Target, a DUF6894 domain-containing protein from Bradyrhizobium (possibly a single domain of it): MPRYFFNIHSAEPSTDDTGEDLPDDEAAWHDATVFAAEVLKDIDGRFRPGQEWSLEVTDEAGKLIFCINIRGAPRAERADRQKEEGRFT

Starting design, a 94-residue minibinder: SPTFEELLVRFLVEQGLSRATARFFAQLLEQFAKQDEEFGKKLEELFKALQRGASAKEIINIAIDFAELIIEKEGLENSINVRALLGFLKRARQ

Co-folded model of the target and the binder:
């Protein structure tokens, strides 16, 4: 089975030195989505606007297979006012 | 003999975490333990409890104490992922 490595890029980075044997990329993608969801649920709102949390999944050769990027971005203040004028009733 | 990572992953999966998340949290604790003697002692305590097959309640309480120590010494900005682990552990303890 191919081995996949799950690396975290955040204010608290983490490198996966062990990896996990999974049947294929689809299994790795499923695990990555569950992983991201579980971590985000338990941060309990400590993930502040402007911060990024990224999960990069690589193979044994270090080739990037996919990544999940989560970024809290503030709503643009000027865009909000312009849209509000044209959209809200 | 099983490693710390293998034993803690097995335990966390039993408590309902996905295997990928359990591996992440185990490696996270190991990374902190390499950087600080007090964290190293907490990791050793947790590892010994896992090796002897301590109760889930005992293991969870030791892990909570370890996570709380990390958060206290490192601060909230440098422990966001440890805070996620703490949240899970407190729910598992219920």
């Amino acid at each position: 089975m191919p081995r996949y490595f799950f690396n975290i890029h955040s204010a608290e980075p983490s490198t996966d030195d062990t990896g996990e044997d999974l049947p294929d990329d689809e299994a790795a993608w499923h695990d990555a989505t569950v992983f991201a969801a579980e971590v985000l649920k338990d941060i309990d709102g400590r993930f502040r606007p402007g911060q990024e949390w990224s999960l990069e999944v690589t193979d044994e050769a270090g080739k990037l297979i996919f990544c999940i990027n989560i970024r809290g971005a503030p709503r643009a203040e000027r865009a909000d006012r312009q849209k509000e004028e044209g959209r809200f009733t | 003999s099983p490693t710390f990572e293998e034993l803690l992953v097995r335990f966390l999966v039993e408590q309902g975490l996905s295997r990928a998340t359990a591996r992440f949290f185990a490696q996270l604790l190991e990374q902190f333990a390499k950087q600080d003697e007090e964290f190293g002692k907490k990791l050793e305590e947790l590892f010994k409890a896992l090796q002897r097959g301590a109760s889930a309640k005992e293991i969870i309480n030791i892990a909570i104490d370890f996570a709380e120590l990390i958060i206290e010494k490192e601060g909230l900005e440098n422990s966001i992922n440890v805070r996620a682990l703490l949240g899970f552990l407190k729910r598992a303890r219920q």

The site combined a hydrophobic patch (target Ile8, Phe35, Val39, Ile43 and Phe47) with an acidic border (Glu12, Asp16, Glu20, Glu38 and Asp42), and the basic Lys41 and Arg46 lay at one side. The binder met it mainly through two helices. Helix 2 faced target Phe35 and the loop from Ser14 to Glu20, while helix 5 reached Glu12 and the stretch from Val39 to Phe47. Every structure here was predicted, and every verdict on binding was computed from those structures rather than measured.

## Mutant 1: A20P+T21V+V82R

The predicted outcome of A20P+T21V+V82R for engagement of the target was an improvement, making it the running best. In helix 2, Pro20 kept alanine's contact with target Phe35 and added Phe6. Val21 gave up threonine's hydrogen bond to target Glu38 but still lay against that residue and Phe35. In helix 5, Arg82 formed a salt bridge with target Glu12, which valine had only grazed. Better nonpolar cover and the new charge pair could both have helped.

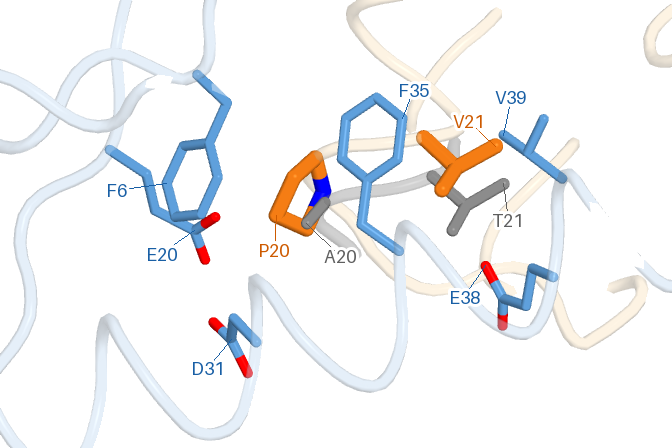
A20P and T21V near target Phe6, Phe35 and Glu38, with old side chains in gray, new ones in orange and target residues in blue. Dashes in these pictures mark polar contacts in a single prediction; some don't hold up in repeat predictions, and the text doesn't count them.

## Mutant 2: F24H

F24H on the binder sent predicted binding far below the running best. Phe24, in helix 2, had rested against target Ile8, Ser14 and Phe35. With histidine, the binder could not be placed reliably on the target. A smaller, more polar ring presumably suited this largely hydrophobic spot less well.

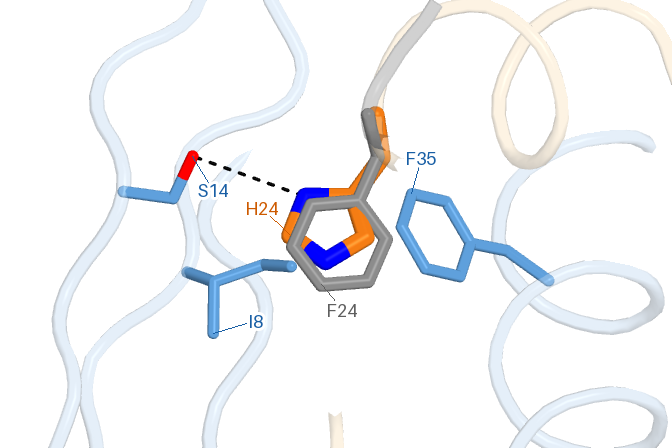
F24H with target Ile8, Ser14 and Phe35.

## Mutant 3: R83M

The R83M mutant was predicted to bind more tightly than the running best, and replaced it. Arg83, in helix 5, had touched target Ile43 and Arg46, bringing two positive charges close together. Methionine kept both contacts with a long, uncharged side chain, so relief of that repulsion was the likely benefit.

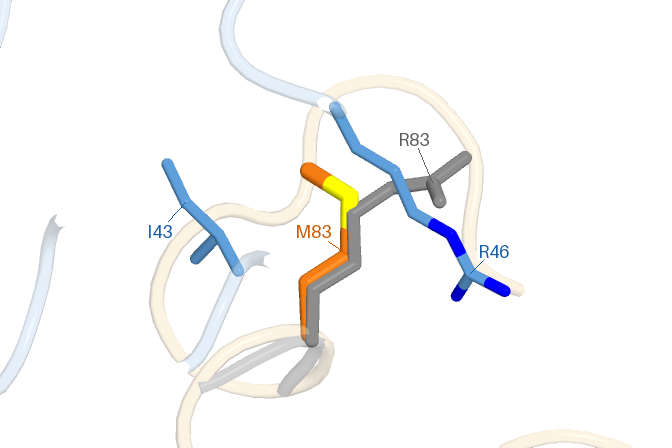
R83M with target Ile43 and Arg46.

## Mutant 4: F24H+A67V

For F24H+A67V, the computed outcome was a loss of engagement. His24 retained phenylalanine's neighbours, reached target Thr15 and Asp16, and hydrogen-bonded to Ser14 and the Phe6 backbone. Binder Gln27, meanwhile, lost its bond to target Asp16. Position 67, in helix 4, stayed clear of the target with either residue. The new polar contacts apparently did not make up for the phenyl ring.

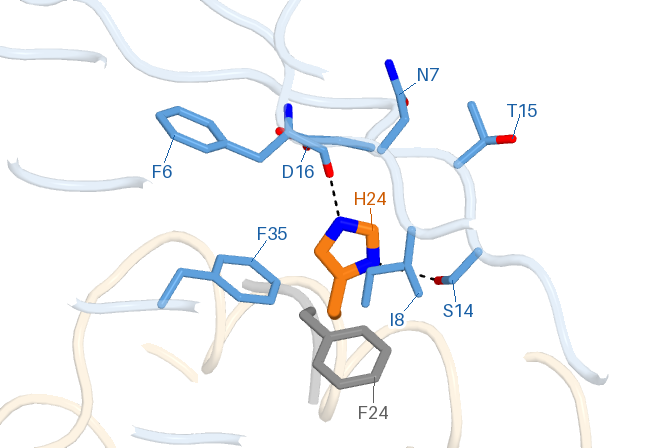
F24H among target Phe6, Ile8, Ser14, Thr15, Asp16 and Phe35.

## Mutant 5: F88N

With F88N on the binder, modelled binding was down against the running best. Phe88, in helix 5, had leaned on target Asp42. Asparagine kept that contact and added a hydrogen bond to the target's Glu38 backbone, while binder Ser79 lost one to target Glu12. The large ring may have covered the surface, or supported its own helix, better than a small amide could.

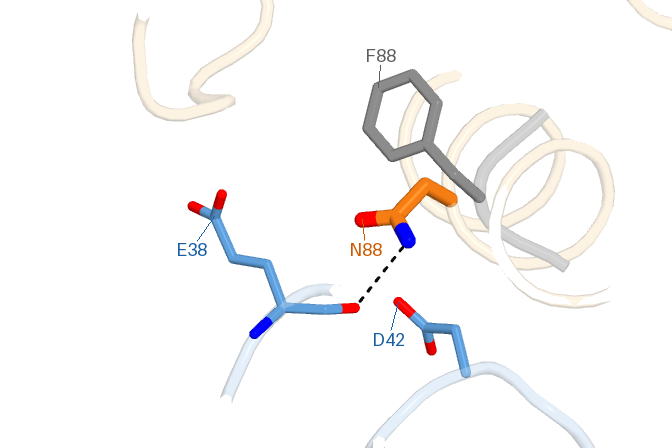
F88N with target Glu38 and Asp42.

## Mutant 6: F24H+R82V

The F24H+R82V mutant was expected to bind far less tightly than the running best. His24 touched target Ile8 and Phe35 but no longer Ser14, and Val82 gave up the salt bridge to target Glu12. Binder Ile80 and Asn81 gained backbone hydrogen bonds to Glu12, seemingly too little to offset a weaker hydrophobic contact and a missing charge pair.

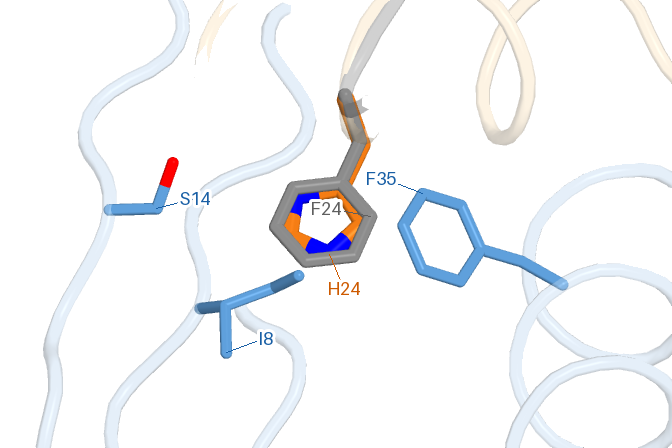
F24H beside target Ile8, Ser14 and Phe35.

## Mutant 7: F24H

The predicted outcome of F24H, this time on the design carrying Met83, was a loss. As in mutant 4, histidine bonded to target Ser14 and the Phe6 backbone while binder Gln27 let go of target Asp16. The similar result suggested that A67V had mattered little there. The drop was milder than in mutant 6, which differed only by R82V, pointing to a real contribution from Arg82.

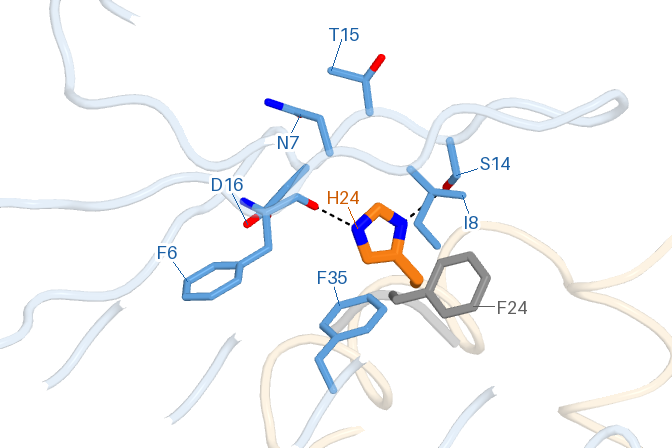
F24H surrounded by target Phe6, Ile8, Ser14, Thr15, Asp16 and Phe35.

## Mutant 8: P20R

P20R on the binder took computed binding far below the running best. Arginine kept proline's contacts with target Phe6, Asp31 and Phe35 and added salt bridges to Glu20 and Asp31. However, binder Glu5 and Gln27 lost their hydrogen bonds to target Thr18 and Asp16. A long, flexible side chain may have disturbed the fit where compact proline had sat near the start of helix 2.

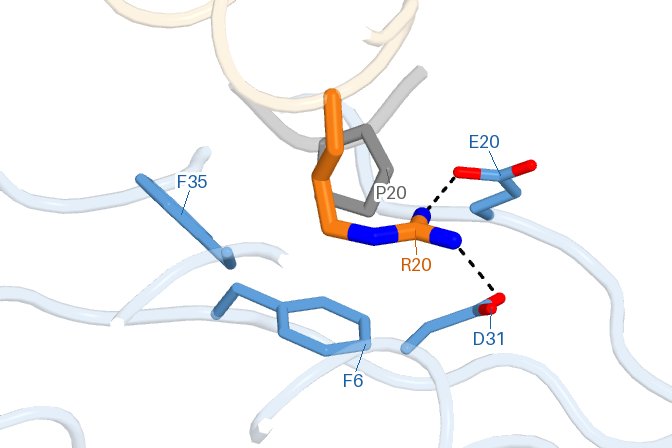
P20R with target Phe6, Glu20, Asp31 and Phe35.

## Mutant 9: R19K+P20I

The R19K+P20I mutant was predicted to bind more weakly than the running best. Lys19 made a salt bridge with target Glu20, which arginine had merely touched. Ile20 held target Phe6 and Phe35 but lost Asp31. Proline's shape or rigidity may have mattered more than hydrophobicity, though the two changes were not tested separately.

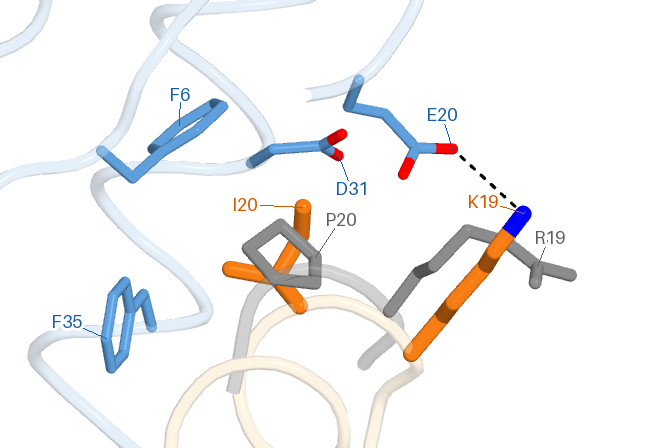
P20I and R19K near target Phe6, Glu20, Asp31 and Phe35.

## Mutant 10: P20I+A84G

For P20I+A84G, the modelled outcome was a large loss of engagement, and no dependable bound arrangement emerged. Pro20 had met target Phe6, Asp31 and Phe35, and Ala84 had met Val39. Glycine removes a methyl group and tends to loosen helices, so both contacting helices may have suffered at once.

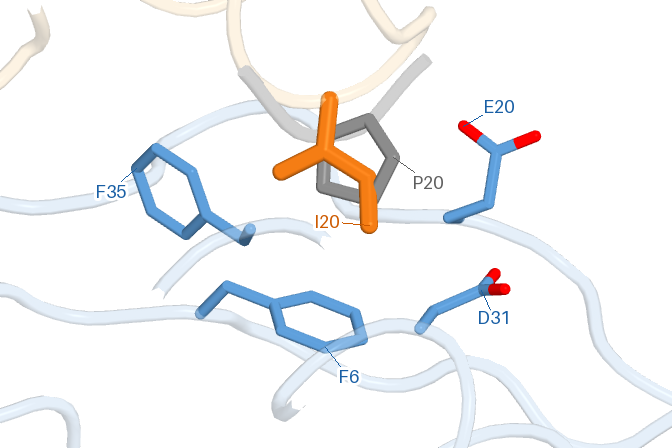
P20I with target Phe6, Glu20, Asp31 and Phe35.

## Mutant 11: Q27N

With Q27N on the binder, predicted binding fell below the running best. Gln27, in helix 2, had hydrogen-bonded to target Asp16 and Thr18, whereas asparagine only brushed Thr15. The amide was the same, but one methylene shorter it apparently could not reach its partners.

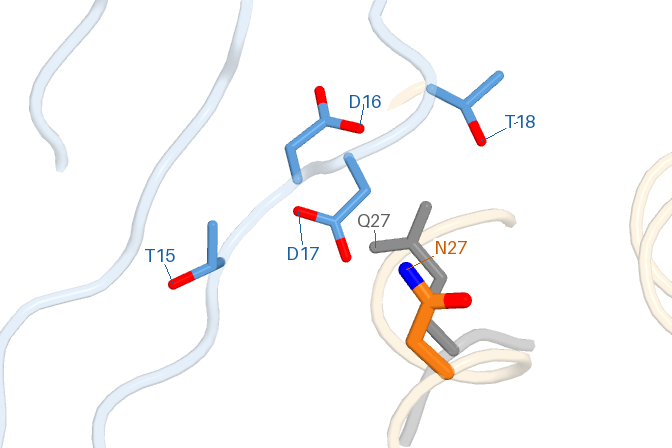
Q27N beside the target loop from Thr15 to Thr18.

## Mutant 12: V9T+Q31R

The V9T+Q31R mutant was expected to bind more tightly than the running best, and both changes were carried forward. Gln31, in helix 2, had by then no lasting contact, but arginine lay against target Ser14 and hydrogen-bonded to it. Binder Gln27 lost its bond to target Thr18. Position 9, in helix 1, made no consistent contact before or after, so arginine's reach offered the more visible explanation, although an indirect effect of Thr9 remained possible.

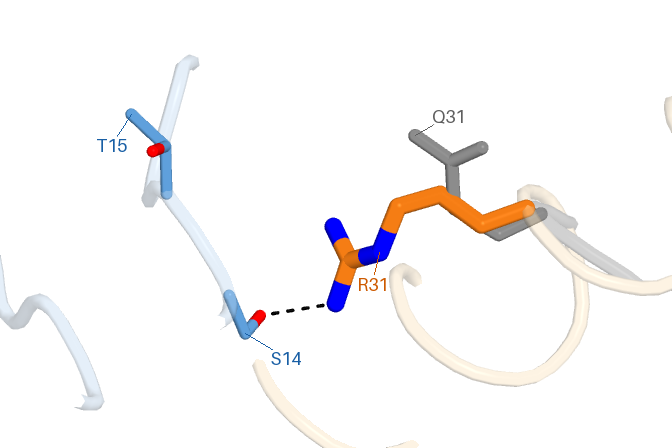
Q31R with target Ser14 and Thr15.

## Mutant 13: P20R+G87Y

The computed outcome of P20R+G87Y for engagement was a large loss. Arg20 again paired with target Asp31 but lost proline's contact with target Glu20. In helix 5, where glycine had scarcely met the target, Tyr87 touched Asp44 and Arg46 and hydrogen-bonded to the latter. Since P20R had fared as poorly alone, the tyrosine's own value stayed unclear.

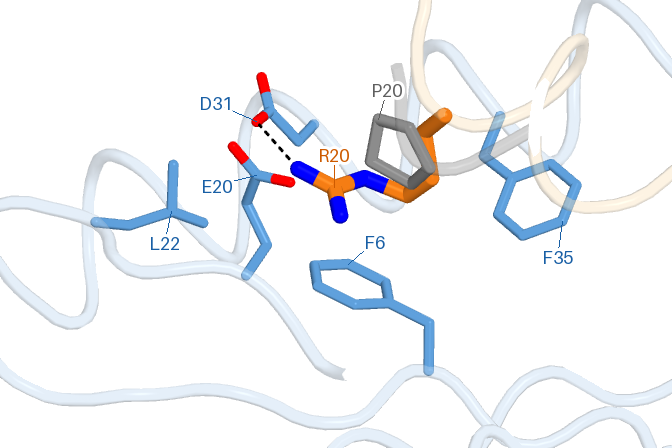
P20R among target Phe6, Glu20, Leu22, Asp31 and Phe35.

## Mutant 14: P20I+N81D+R82V

P20I+N81D+R82V on the binder put modelled binding far below the running best. Ile20 kept all of proline's neighbours. Asp81, in helix 5, still bonded to target Trp53 but traded the Glu12 backbone for Ser10, and Val82 lost Glu12 altogether. Removing a positive charge and adding a negative one beside that glutamate was plausibly costly, though the isoleucine may have contributed too.

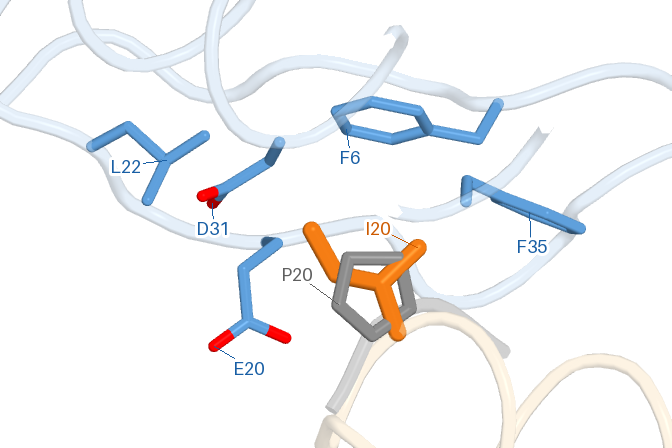
P20I among target Phe6, Glu20, Leu22, Asp31 and Phe35.

## Mutant 15: F25Y

The F25Y mutant was predicted to bind more tightly than the running best, and took its place. Phe25, in helix 2, had made no persistent contact with the target. Tyrosine kept the ring and added a hydroxyl that hydrogen-bonded to target Asp42, the likely source of the gain. Elsewhere, binder Asn78 met target Ala11, while binder Ser79 lost its bond to target Glu12.

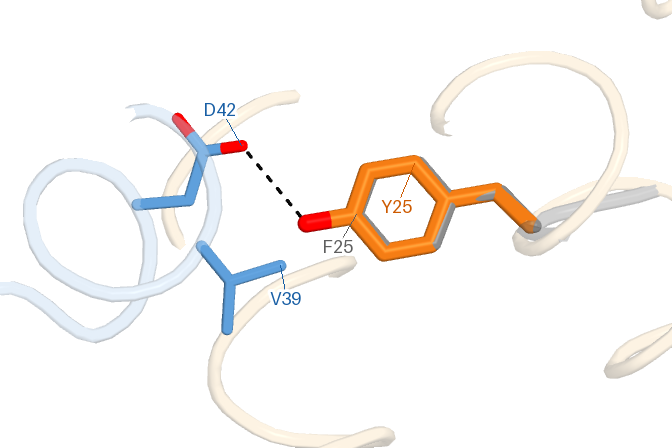
F25Y with target Val39 and Asp42.

## Mutant 16: Y25H+R82V

For Y25H+R82V, the predicted outcome was a loss of engagement. The shorter His25 did not reach target Asp42, and Val82 gave up the salt bridge to target Glu12. Binder Ile80 also slipped away from target Gln51 and Trp53. Either of the lost bonds to the acidic border could have accounted for the decline.

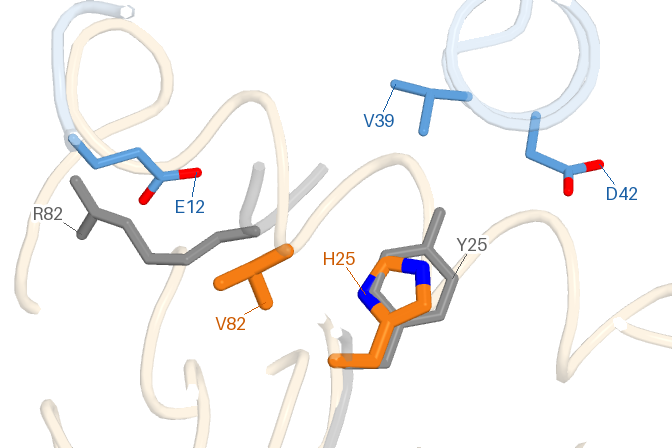
R82V and Y25H with target Glu12, Val39 and Asp42.

## Mutant 17: L17F+R31Q+I80A

With L17F+R31Q+I80A on the binder, computed binding was down against the running best. Ile80, in helix 5, had nestled among target Ile43, Phe47, Gln51 and Trp53, a pocket that alanine hardly reached. Gln31 lost arginine's hydrogen bonds to target Ser14 and the Thr15 backbone. Loop position 17 only skimmed the target with either residue. The emptied pocket and the lost bonds were both plausible causes.

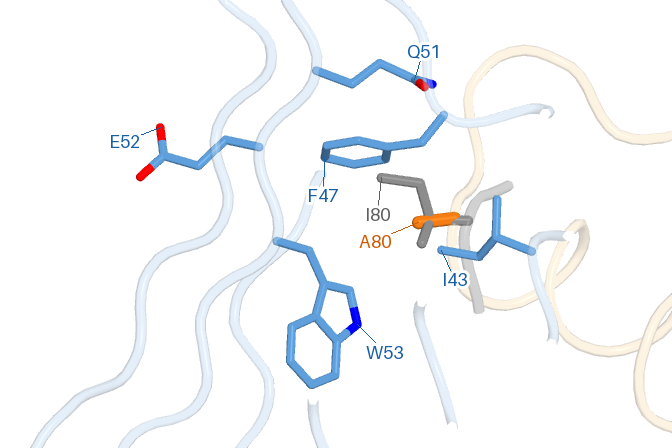
I80A with target Ile43, Phe47, Gln51, Glu52 and Trp53.

## Mutant 18: A22G+F24H+E37P

The A22G+F24H+E37P mutant was expected to bind about as tightly as the running best, which was retained. His24 kept target Ile8 and Phe35 but lost Ser14. Positions 22 and 37, in helices 2 and 3, had no regular target contact before or after. The contacts did not explain why histidine was tolerated here.

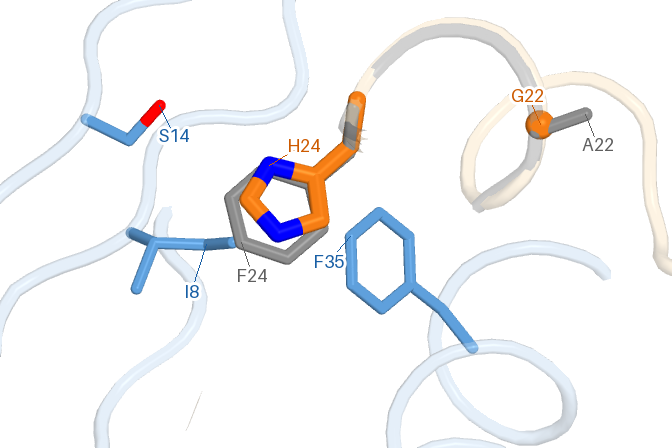
F24H and A22G with target Ile8, Ser14 and Phe35.

## The resulting design

The best design overall was mutant 15, carrying V9T+A20P+T21V+F25Y+Q31R+V82R+R83M. Its interface was modelled with confidence, and its predicted binding was far better than that of the starting design.

Final sequence: SPTFEELLTRFLVEQGLSRPVARFYAQLLERFAKQDEEFGKKLEELFKALQRGASAKEIINIAIDFAELIIEKEGLENSINRMALLGFLKRARQ

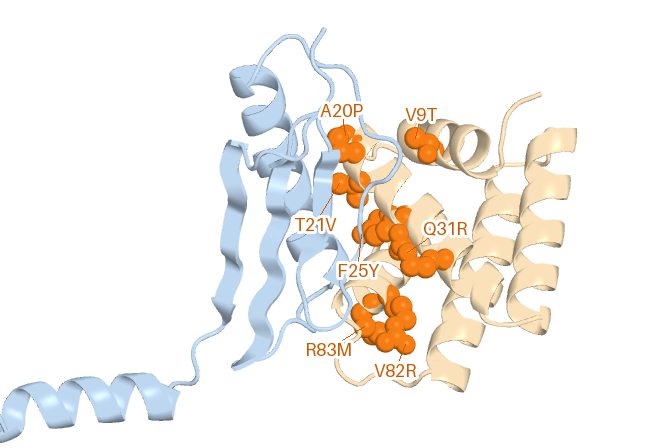
The whole final complex, with the target in pale blue, the binder in pale orange and side chains that differ from the start as orange spheres.

## What this target wanted from a binder

The predictions favored nonpolar side chains over the target's hydrophobic patch. In helix 2, that meant binder Phe24 against target Ile8 and Phe35, with compact Pro20 and Val21 nearby. In helix 5, it meant binder Ile80 among target Ile43, Phe47 and Trp53, and Ala84 against Val39. Of these positions, only 20 and 24 were changed singly.

Around the patch, they favored hydrogen-bond donors long enough to reach: binder Tyr25 to target Asp42, Gln27 to Asp16, Arg31 to Ser14 and Arg82 to Glu12. Beside target Arg46, they preferred uncharged methionine at binder position 83, and beside Asp42, phenylalanine over asparagine at 88.

They disfavored a positive charge at binder position 83, a shorter amide at 27, arginine at 20 and, in all but one combination, histidine at 24. Isoleucine at 20, valine at 82, aspartate at 81 and smaller residues at 80 or 84 also appeared in mutants predicted to be weaker, though always alongside other changes. New salt bridges and hydrogen bonds were no guarantee: they tended to accompany predicted gains when the existing nonpolar fit was preserved.